Side-chain changes in a nanobody against a Bradyrhizobium Hpt domain-containing protein

Our target is an Hpt domain-containing protein from Bradyrhizobium.

The target sequence: MKDVETFDKDVLRQLISELGPEDTAEVLRAFLDDTNRKIAVLDTACPDPVLVRQEAHSIKSSAGTFGFLTLSMLASEVEQYALCMSPEQLKKATLSLRKIIEETVDFARSVLLAANMEIE

The starting nanobody, numbered sequentially like the target: QVQLQESGGGVVGPGGSLRLACAFSGRGSRNLDMAWFRQTPGEERDFVAAILSRLDVTSYGDFVEGRFTITRDNAKNTVNLQMNFLKPEDTADYYCAATWYVKDRNDYDYWGQGTQVTVSS

Predicted starting complex, target first:
């Protein structure tokens, strides 16, 4: 794997400096809940490529706000290619997103929120 | 270090076939998204085909559909471009490209030196 970290501390630190740790934690919790809902909606036998593209775009942007690079980058690839994917490829893509979302949610809750948004 | 080396270029008649290969190496390179581009002198680089490692998706430029096939051989660490029914307008330098994540269809981090394909009547 490339040496790019899954989490960009500088991005999150900047957000904390703008909002403060309590407001950032609140927005982060909302992001985690919303992202779980989106992937659950997409995790069907026949995902709609237009809906997948729309939700991937949303996840790309919001994950990027918190510095979740792996999630943001995978969502970006899904957004770029959703309309030309077969149903099988779309299902694989949503499973890949789900896996990375679960890893991101676990990291955010067990590390970031548990440490009261103190990073470093 | 990611390294890319193209091969398989040459001269062929119209309607002929060529198979280009891009050998890739470097730590984690099997996770790279890979693509082929082409360029004629004085023109902008054209997207030919891509193969995404994590999503297992292939994509082709509009001019290509049906004639070219991109494949990945992880045993040989190569990405191949099978080109069939070649036309004189396919004459160009063909470049292998790679990136860890595709953010934009034309924005790749690593590039090979190119291999020339000439389709002459």
């Amino acid at each position: 794997m490339k040496d790019v970290e899954t989490f960009d501390k500088d991005v999150l630190r900047q957000l904390i400096s703008e909002l403060g740790p309590e407001d950032t934690a609140e927005v982060l919790r909302a992001f985690l809940d919303d992202t779980n809902r989106k992937i659950a909606v997409l995790d069907t036998a026949c995902p709609d490529p237009v809906l997948v593209r729309q939700e991937a775009h949303s996840i790309k942007s919001s994950a990027g706000t918190f510095g979740f690079l792996t999630l943001s980058m995978l969502a970006s690839e899904v957004e770029q290619y959703a309309l030309c994917m077969s149903p099988e490829q779309l299902k694989k893509a949503t499973l890949s997103l789900r896996k990375i979302i679960e890893e991101t949610v676990d990291f955010a809750r067990s590390v970031l929120l548990a440490a009261n948004m103190e990073i470093e | 270090q990611v390294q890319l080396q193209e091969s398989g270029g040459g001269v062929v008649g119209p309607g002929g076939s060529l198979r280009l290969a891009c050998a890739f190496s470097g730590r984690g390179s099997r996770n790279l998204d890979m693509a082929w581009f082409r360029q004629t002198p004085g023109e902008e680089r054209d997207f030919v085909a891509a193969i995404l490692s994590r999503l297992d998706v292939t994509s082709y430029g509009d001019f290509v559909e049906g004639r070219f096939t991109i494949t990945r051989d992880n045993a040989k660490n190569t990405v191949n471009l099978q080109m069939n029914f070649l036309k004189p307008e396919d004459t160009a330098d063909y470049y292998c490209a790679a990136t860890w994540y595709v953010k934009d269809r034309n924005d790749y981090d690593y590039w090979g030196q190119g291999t020339q394909v000439t389709v002459s009547s």

Every structure and binding change here is a computer prediction, not an experimental observation.

We begin with Arg54Lys and Lys103Arg, and predicted binding deteriorates. In the starting nanobody, Arg54 in CDR2 forms a salt bridge with the target's Glu77, while Lys103 in CDR3 hydrogen-bonds through its backbone to the target's Gln80. The variant cannot be placed reliably. Both swaps conserve charge, so side-chain shape may matter, but we cannot say at which position. The start remains our working design.

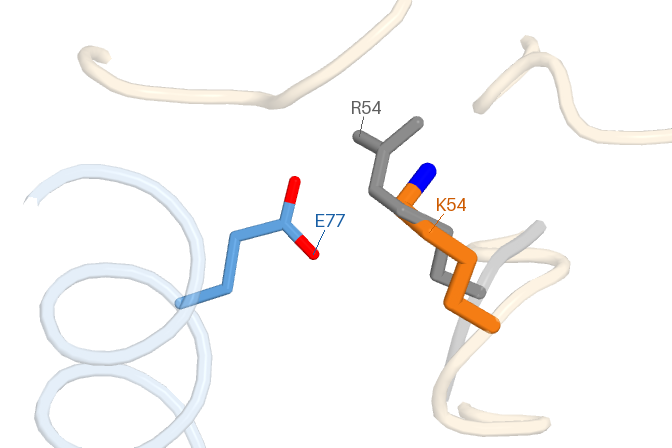
Arg54Lys beside the target's Glu77, with the old side chain gray, the new one orange and target residues blue. Dashes in these pictures mark polar contacts in a single prediction; the description keeps to bonds found in a majority of the models.

Next we compare Val57Ala, in CDR2, with the working design, and the predicted advantage goes to the variant. Valine rests against the target's Tyr81 and Met85; alanine only grazes Met85, Gln89 and Ala93. Elsewhere, the binder's Phe47 and Ala50 now meet the target's Tyr81, and Arg54 meets its Leu74, although Asp56 loses a backbone hydrogen bond to its Gln89 and Tyr101 loses touch with its Glu77. The smaller side chain perhaps lets the nanobody settle differently. We keep Ala57.

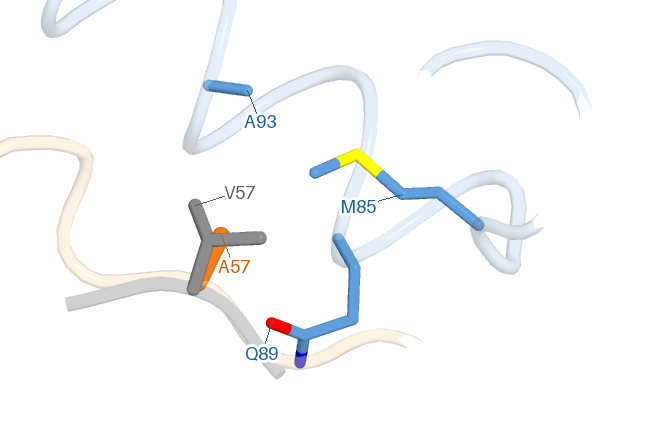
Val57Ala, with the old binder laid onto the new pose, near the target's Met85, Gln89 and Ala93.

At the same position, Ala57Asn appears in the model to impair binding severely. Alanine's light contacts give way to a complex with no dependable arrangement. Since alanine outperforms both valine and asparagine, space here is probably tight, and a polar amide may be especially hard to bury. Alanine stays.

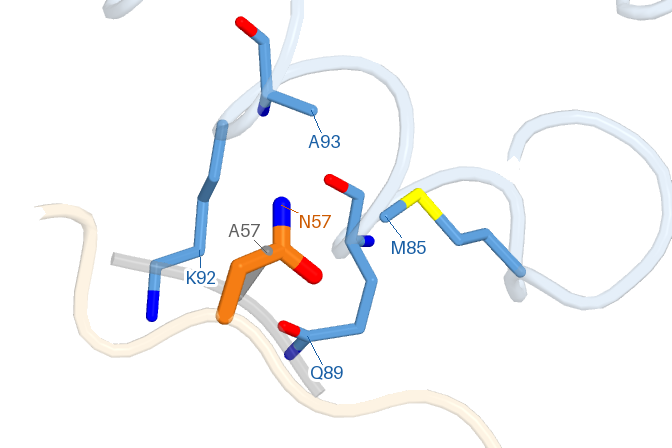
Ala57Asn, laid onto the earlier pose, with the target's Met85, Gln89, Lys92 and Ala93.

In simulations of the complex, the Asp33Asn variant is predicted to bind more favorably than the working design. Asp33, in CDR1, puts a negative charge close to the target's negative Glu77. Asparagine is nearly the same size, but it is neutral and hydrogen-bonds to that glutamate. Trading a repulsion for an attraction is the likely explanation, and we carry Asn33 forward.

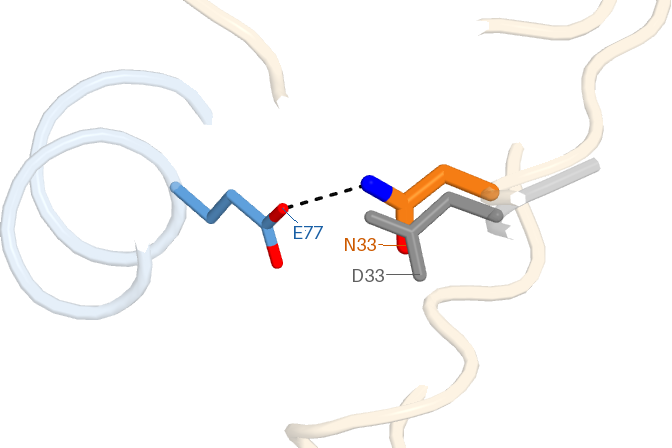
Asp33Asn beside the target's Glu77.

Now we assess Arg54His with Leu55Tyr, and computed binding is far weaker. By this stage, Arg54 pairs with the target's Asp3 and leans on its Leu74. Leu55 nestles among the target's Leu74, Glu77, Val78 and Ala93, with a backbone hydrogen bond to Ser96. The variant finds no convincing pose. Tyrosine may crowd that largely hydrophobic patch, and histidine lacks arginine's reach and dependable charge. Either could be responsible, and we take neither.

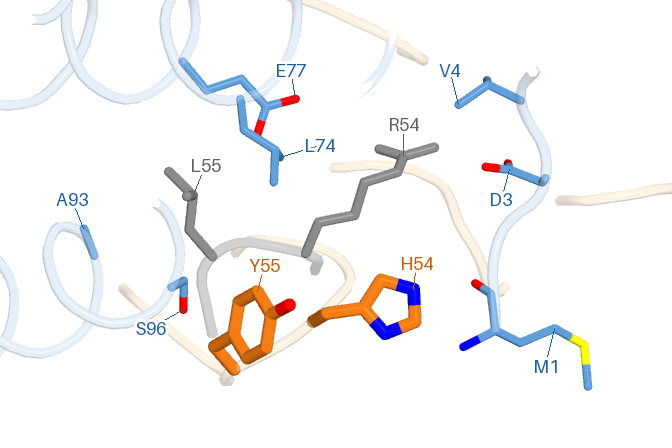
Leu55Tyr and Arg54His, laid onto the earlier pose, with target residues including Asp3, Leu74, Glu77, Ala93 and Ser96.

We then model Tyr101Trp, in CDR3, and it appears to leave predicted binding essentially unaffected. Both rings lie against the target's Met73. An aromatic face suits methionine, and the smaller ring seems to be enough, so Tyr101 remains.

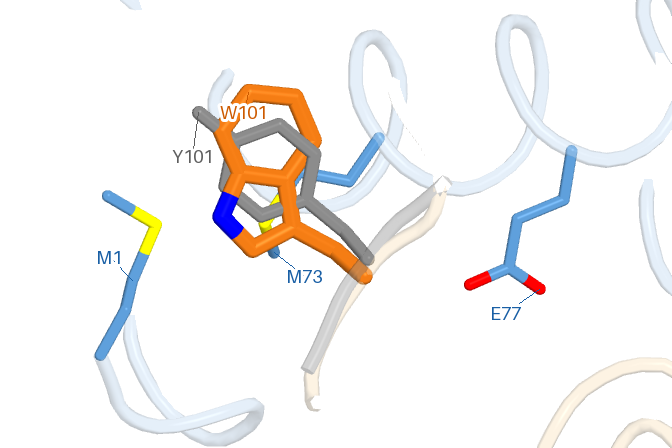
Tyr101Trp with the target's Met1, Met73 and Glu77.

After Arg105Thr, also in CDR3, predicted binding falls sharply. Arginine lies against the target's Tyr81, and its backbone hydrogen-bonds to the target's Gln80. With threonine, the model cannot settle on a placement. A short, branched side chain may fail to cover the tyrosine or may disturb the loop. We set this swap aside.

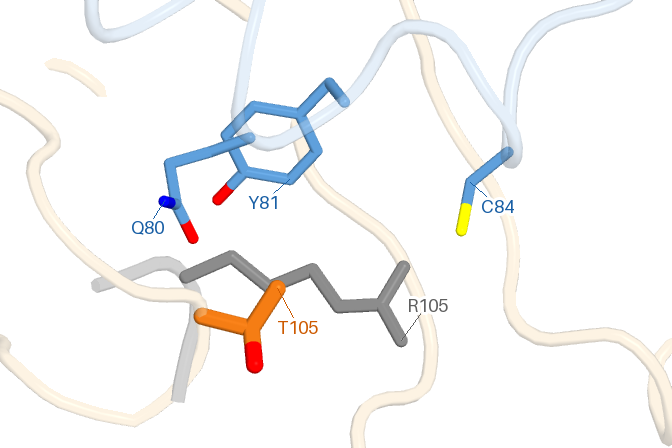
Arg105Thr, laid onto the earlier pose, with the target's Gln80, Tyr81 and Cys84.

Setting Thr58Asn with Arg105Met against the working design, we find that the prediction favors the variant. In CDR2, Asn58 keeps the backbone hydrogen bond to the target's Gln89 but loses threonine's additional bond to it. Met105 preserves the backbone bond to the target's Gln80 and the contact with Tyr81, and now presses against Gln80 too. Considering arginine, threonine and methionine together, a long, flexible side chain seems more important at 105 than charge. We cannot divide the credit between the swaps, and both join the working design.

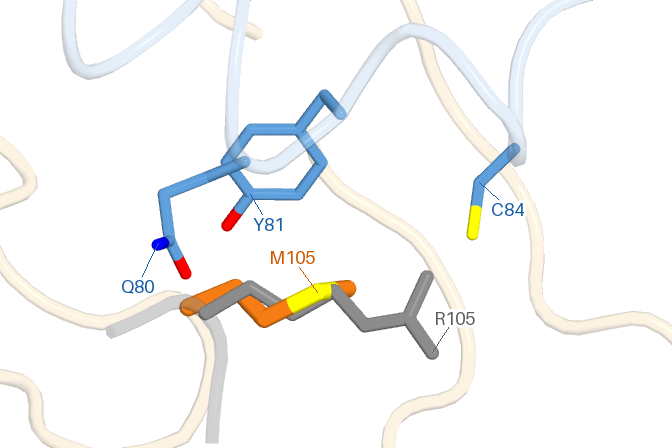
Arg105Met with the target's Gln80, Tyr81 and Cys84.

On this updated background, Tyr101Trp appears to have little effect on computed binding. Tryptophan retains tyrosine's contact with the target's Met73 and also reaches its Leu74. That extra contact brings no evident benefit, so we keep tyrosine.

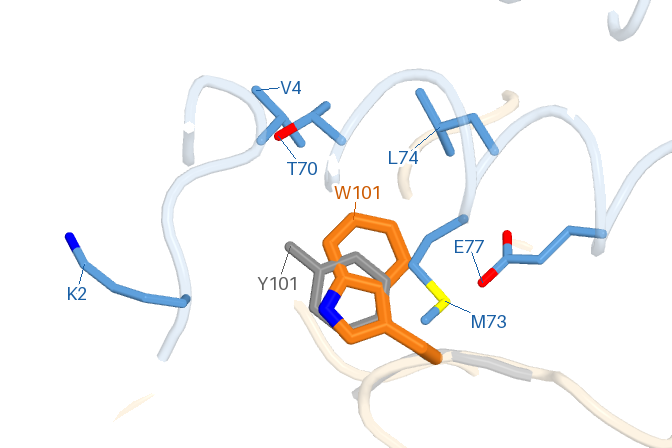
Tyr101Trp with target residues including Met73, Leu74 and Glu77.

When Trp100Leu is simulated together with Tyr101Trp, the variant is expected to bind about as favorably as the working design. At position 100 in CDR3, either side chain merely brushes the target's Glu77, and position 101 stays on its Met73. The binder's Arg54 loses contact with the target's Leu74, at no apparent net cost. The working design is unchanged.

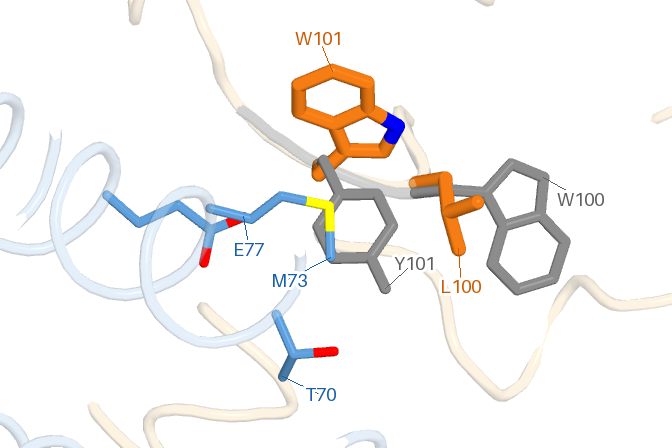
Tyr101Trp and Trp100Leu with the target's Thr70, Met73 and Glu77.

For Leu52Val with Leu55Asn, both in CDR2, predicted binding is much weaker. Leu52 normally touches the target's Tyr81, and Leu55 fills the patch around its Leu74, Val78 and Ala93. No trustworthy pose emerges for the variant. Valine shortens one hydrophobic side chain, and asparagine makes the other polar. Both replacements tried at 55 add a polar group and accompany large losses, but neither is tested alone. We retain both leucines.

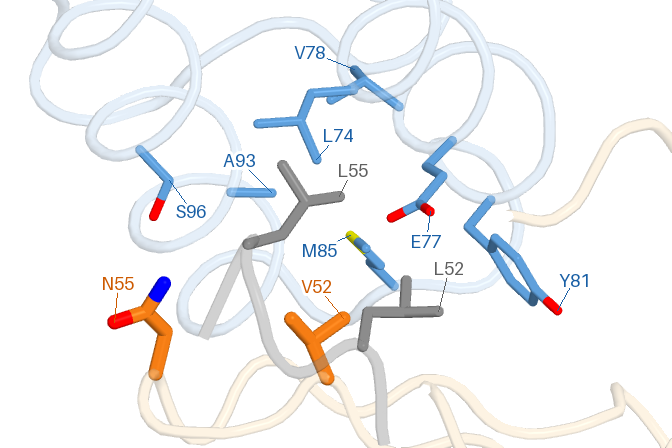
Leu55Asn and Leu52Val, laid onto the earlier pose, with target residues including Leu74, Val78, Tyr81 and Ala93.

Here we model Trp100Leu by itself, and computed binding appears essentially unchanged. Leucine, like tryptophan, only skims the target's Glu77. The large ring probably contributes little to this interface, but with nothing gained, Trp100 stays.

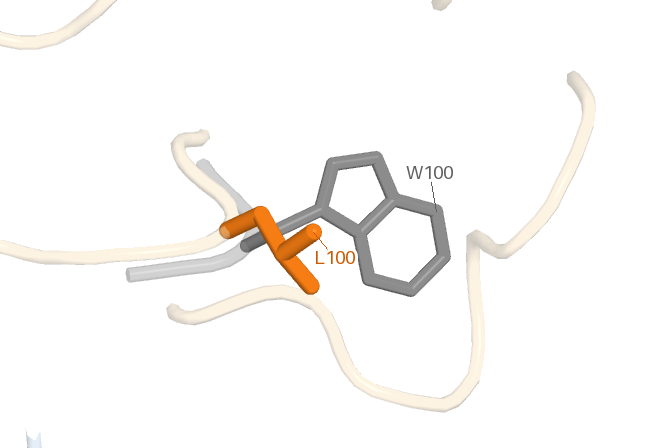
Trp100Leu, with no target residue close enough to be drawn.

With Val102Leu and Asp104Gly, in CDR3, predicted binding deteriorates greatly. Leu102 still touches the target's Glu77 and Tyr81, but the backbone hydrogen bond that Val102 makes to Glu77 disappears. Position 104 has only a glancing contact with the target's Gln80, before and after. The binder's Met105 also shifts its side-chain contact from the target's Gln80 to Cys84. Leucine might displace the backbone, or glycine might loosen the loop; this trial cannot separate the two. Neither swap is kept.

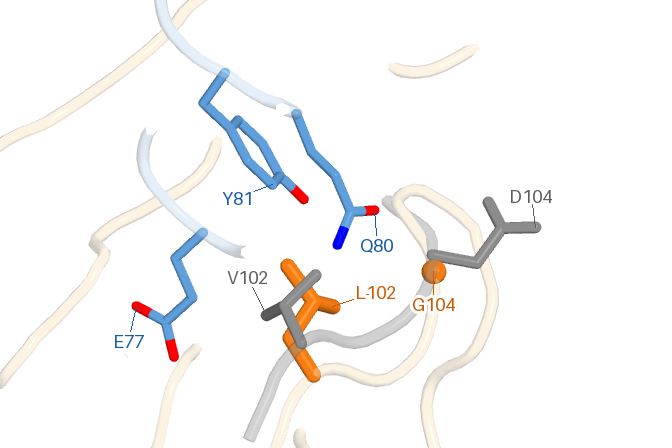
Val102Leu and Asp104Gly with the target's Glu77, Gln80 and Tyr81.

We turn to Ser59Tyr, in CDR2, and the predicted advantage lies with the working design. Serine sits against the target's Tyr81 and Cys84, whereas tyrosine touches Tyr81, Met85 and Gln89. The binder's Arg54 moves from the target's Leu74 to a salt bridge with Glu77, and Tyr101 picks up the target's Ser76. However, Leu55 loses its backbone bond to the target's Ser96, and Ala57 comes away from its Ala93. The bulky ring seems to push CDR2 out of place, costing more than the new contacts repay. Ser59 remains.

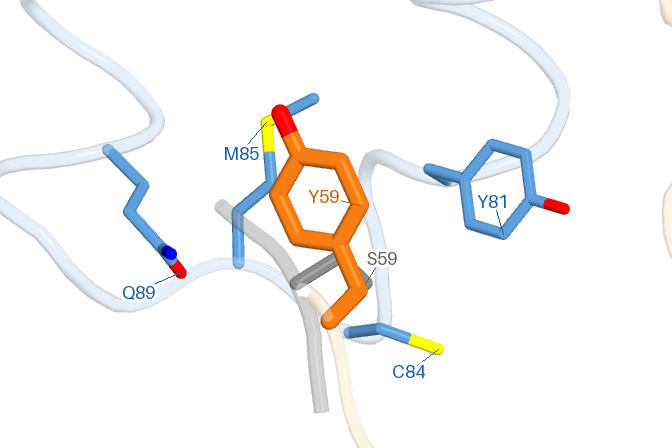
Ser59Tyr with the target's Tyr81, Cys84, Met85 and Gln89.

Arg54Trp appears, in the model, to weaken binding drastically. Arginine lies along the target's Leu74, while the tryptophan variant has no credible placement. This swap isolates position 54, and the earlier lysine and histidine variants also fare poorly, though each carries a second swap. Arginine's long, flexible chain and broad charged tip may suit a leucine flanked by acidic residues, although the lone Leu74 contact hardly explains so large a loss. We keep Arg54.

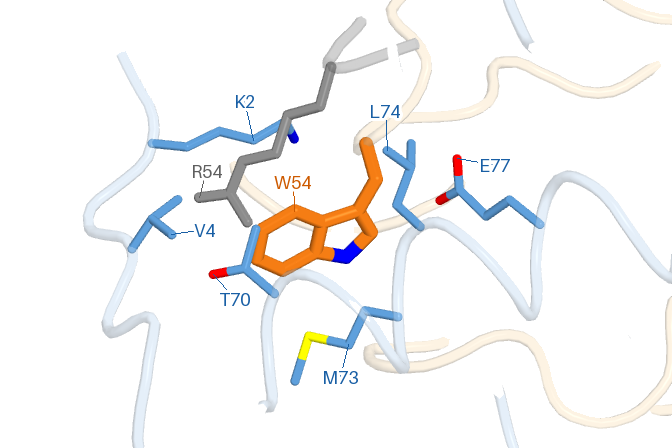
Arg54Trp with target residues including Met73, Leu74 and Glu77.

The best design overall therefore carries Asp33Asn, Val57Ala, Thr58Asn and Arg105Met. It is predicted to bind far better than the start, with a confidently modeled interface.

Its sequence is: QVQLQESGGGVVGPGGSLRLACAFSGRGSRNLNMAWFRQTPGEERDFVAAILSRLDANSYGDFVEGRFTITRDNAKNTVNLQMNFLKPEDTADYYCAATWYVKDMNDYDYWGQGTQVTVSS

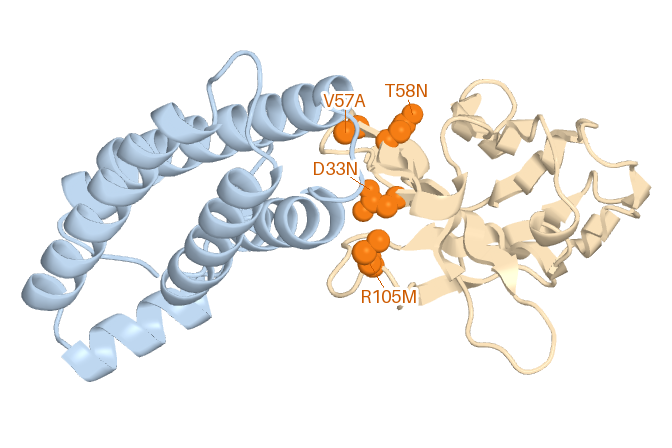
The final complex, with the target pale blue, the binder pale orange and the side chains that differ from the start as orange spheres.

So what does this target want? The predictions favor a binder that surrounds the target's Tyr81, here with Phe47, Ala50, Leu52, Ser59, Val102 and Met105, plus a hydrogen bond from Tyr108. They favor Leu55 on the hydrophobic patch of the target's Leu74, Val78 and Ala93, with arginine beside it at 54. They favor small side chains at binder positions 57 and 59, a long, flexible one at 105, and a neutral hydrogen-bond donor at 33 facing the target's Glu77.

The modeled interface also rests on backbone hydrogen bonds from binder positions 55, 56, 58, 60, 102 and 105 to the target's Ser96, Lys92, Gln89, Cys84, Glu77 and Gln80, respectively, and on a salt bridge from Asp56 to the target's Lys92. Binder position 100 accepts leucine or tryptophan, and 101 accepts tyrosine or tryptophan. The predictions argue against negative charge near the target's Glu77, added bulk at 57 or 59, threonine at 105 and tryptophan at 54. Less certainly, because those swaps come in pairs, they discourage changing the leucines at 52 and 55 or the CDR3 residues at 102 and 104.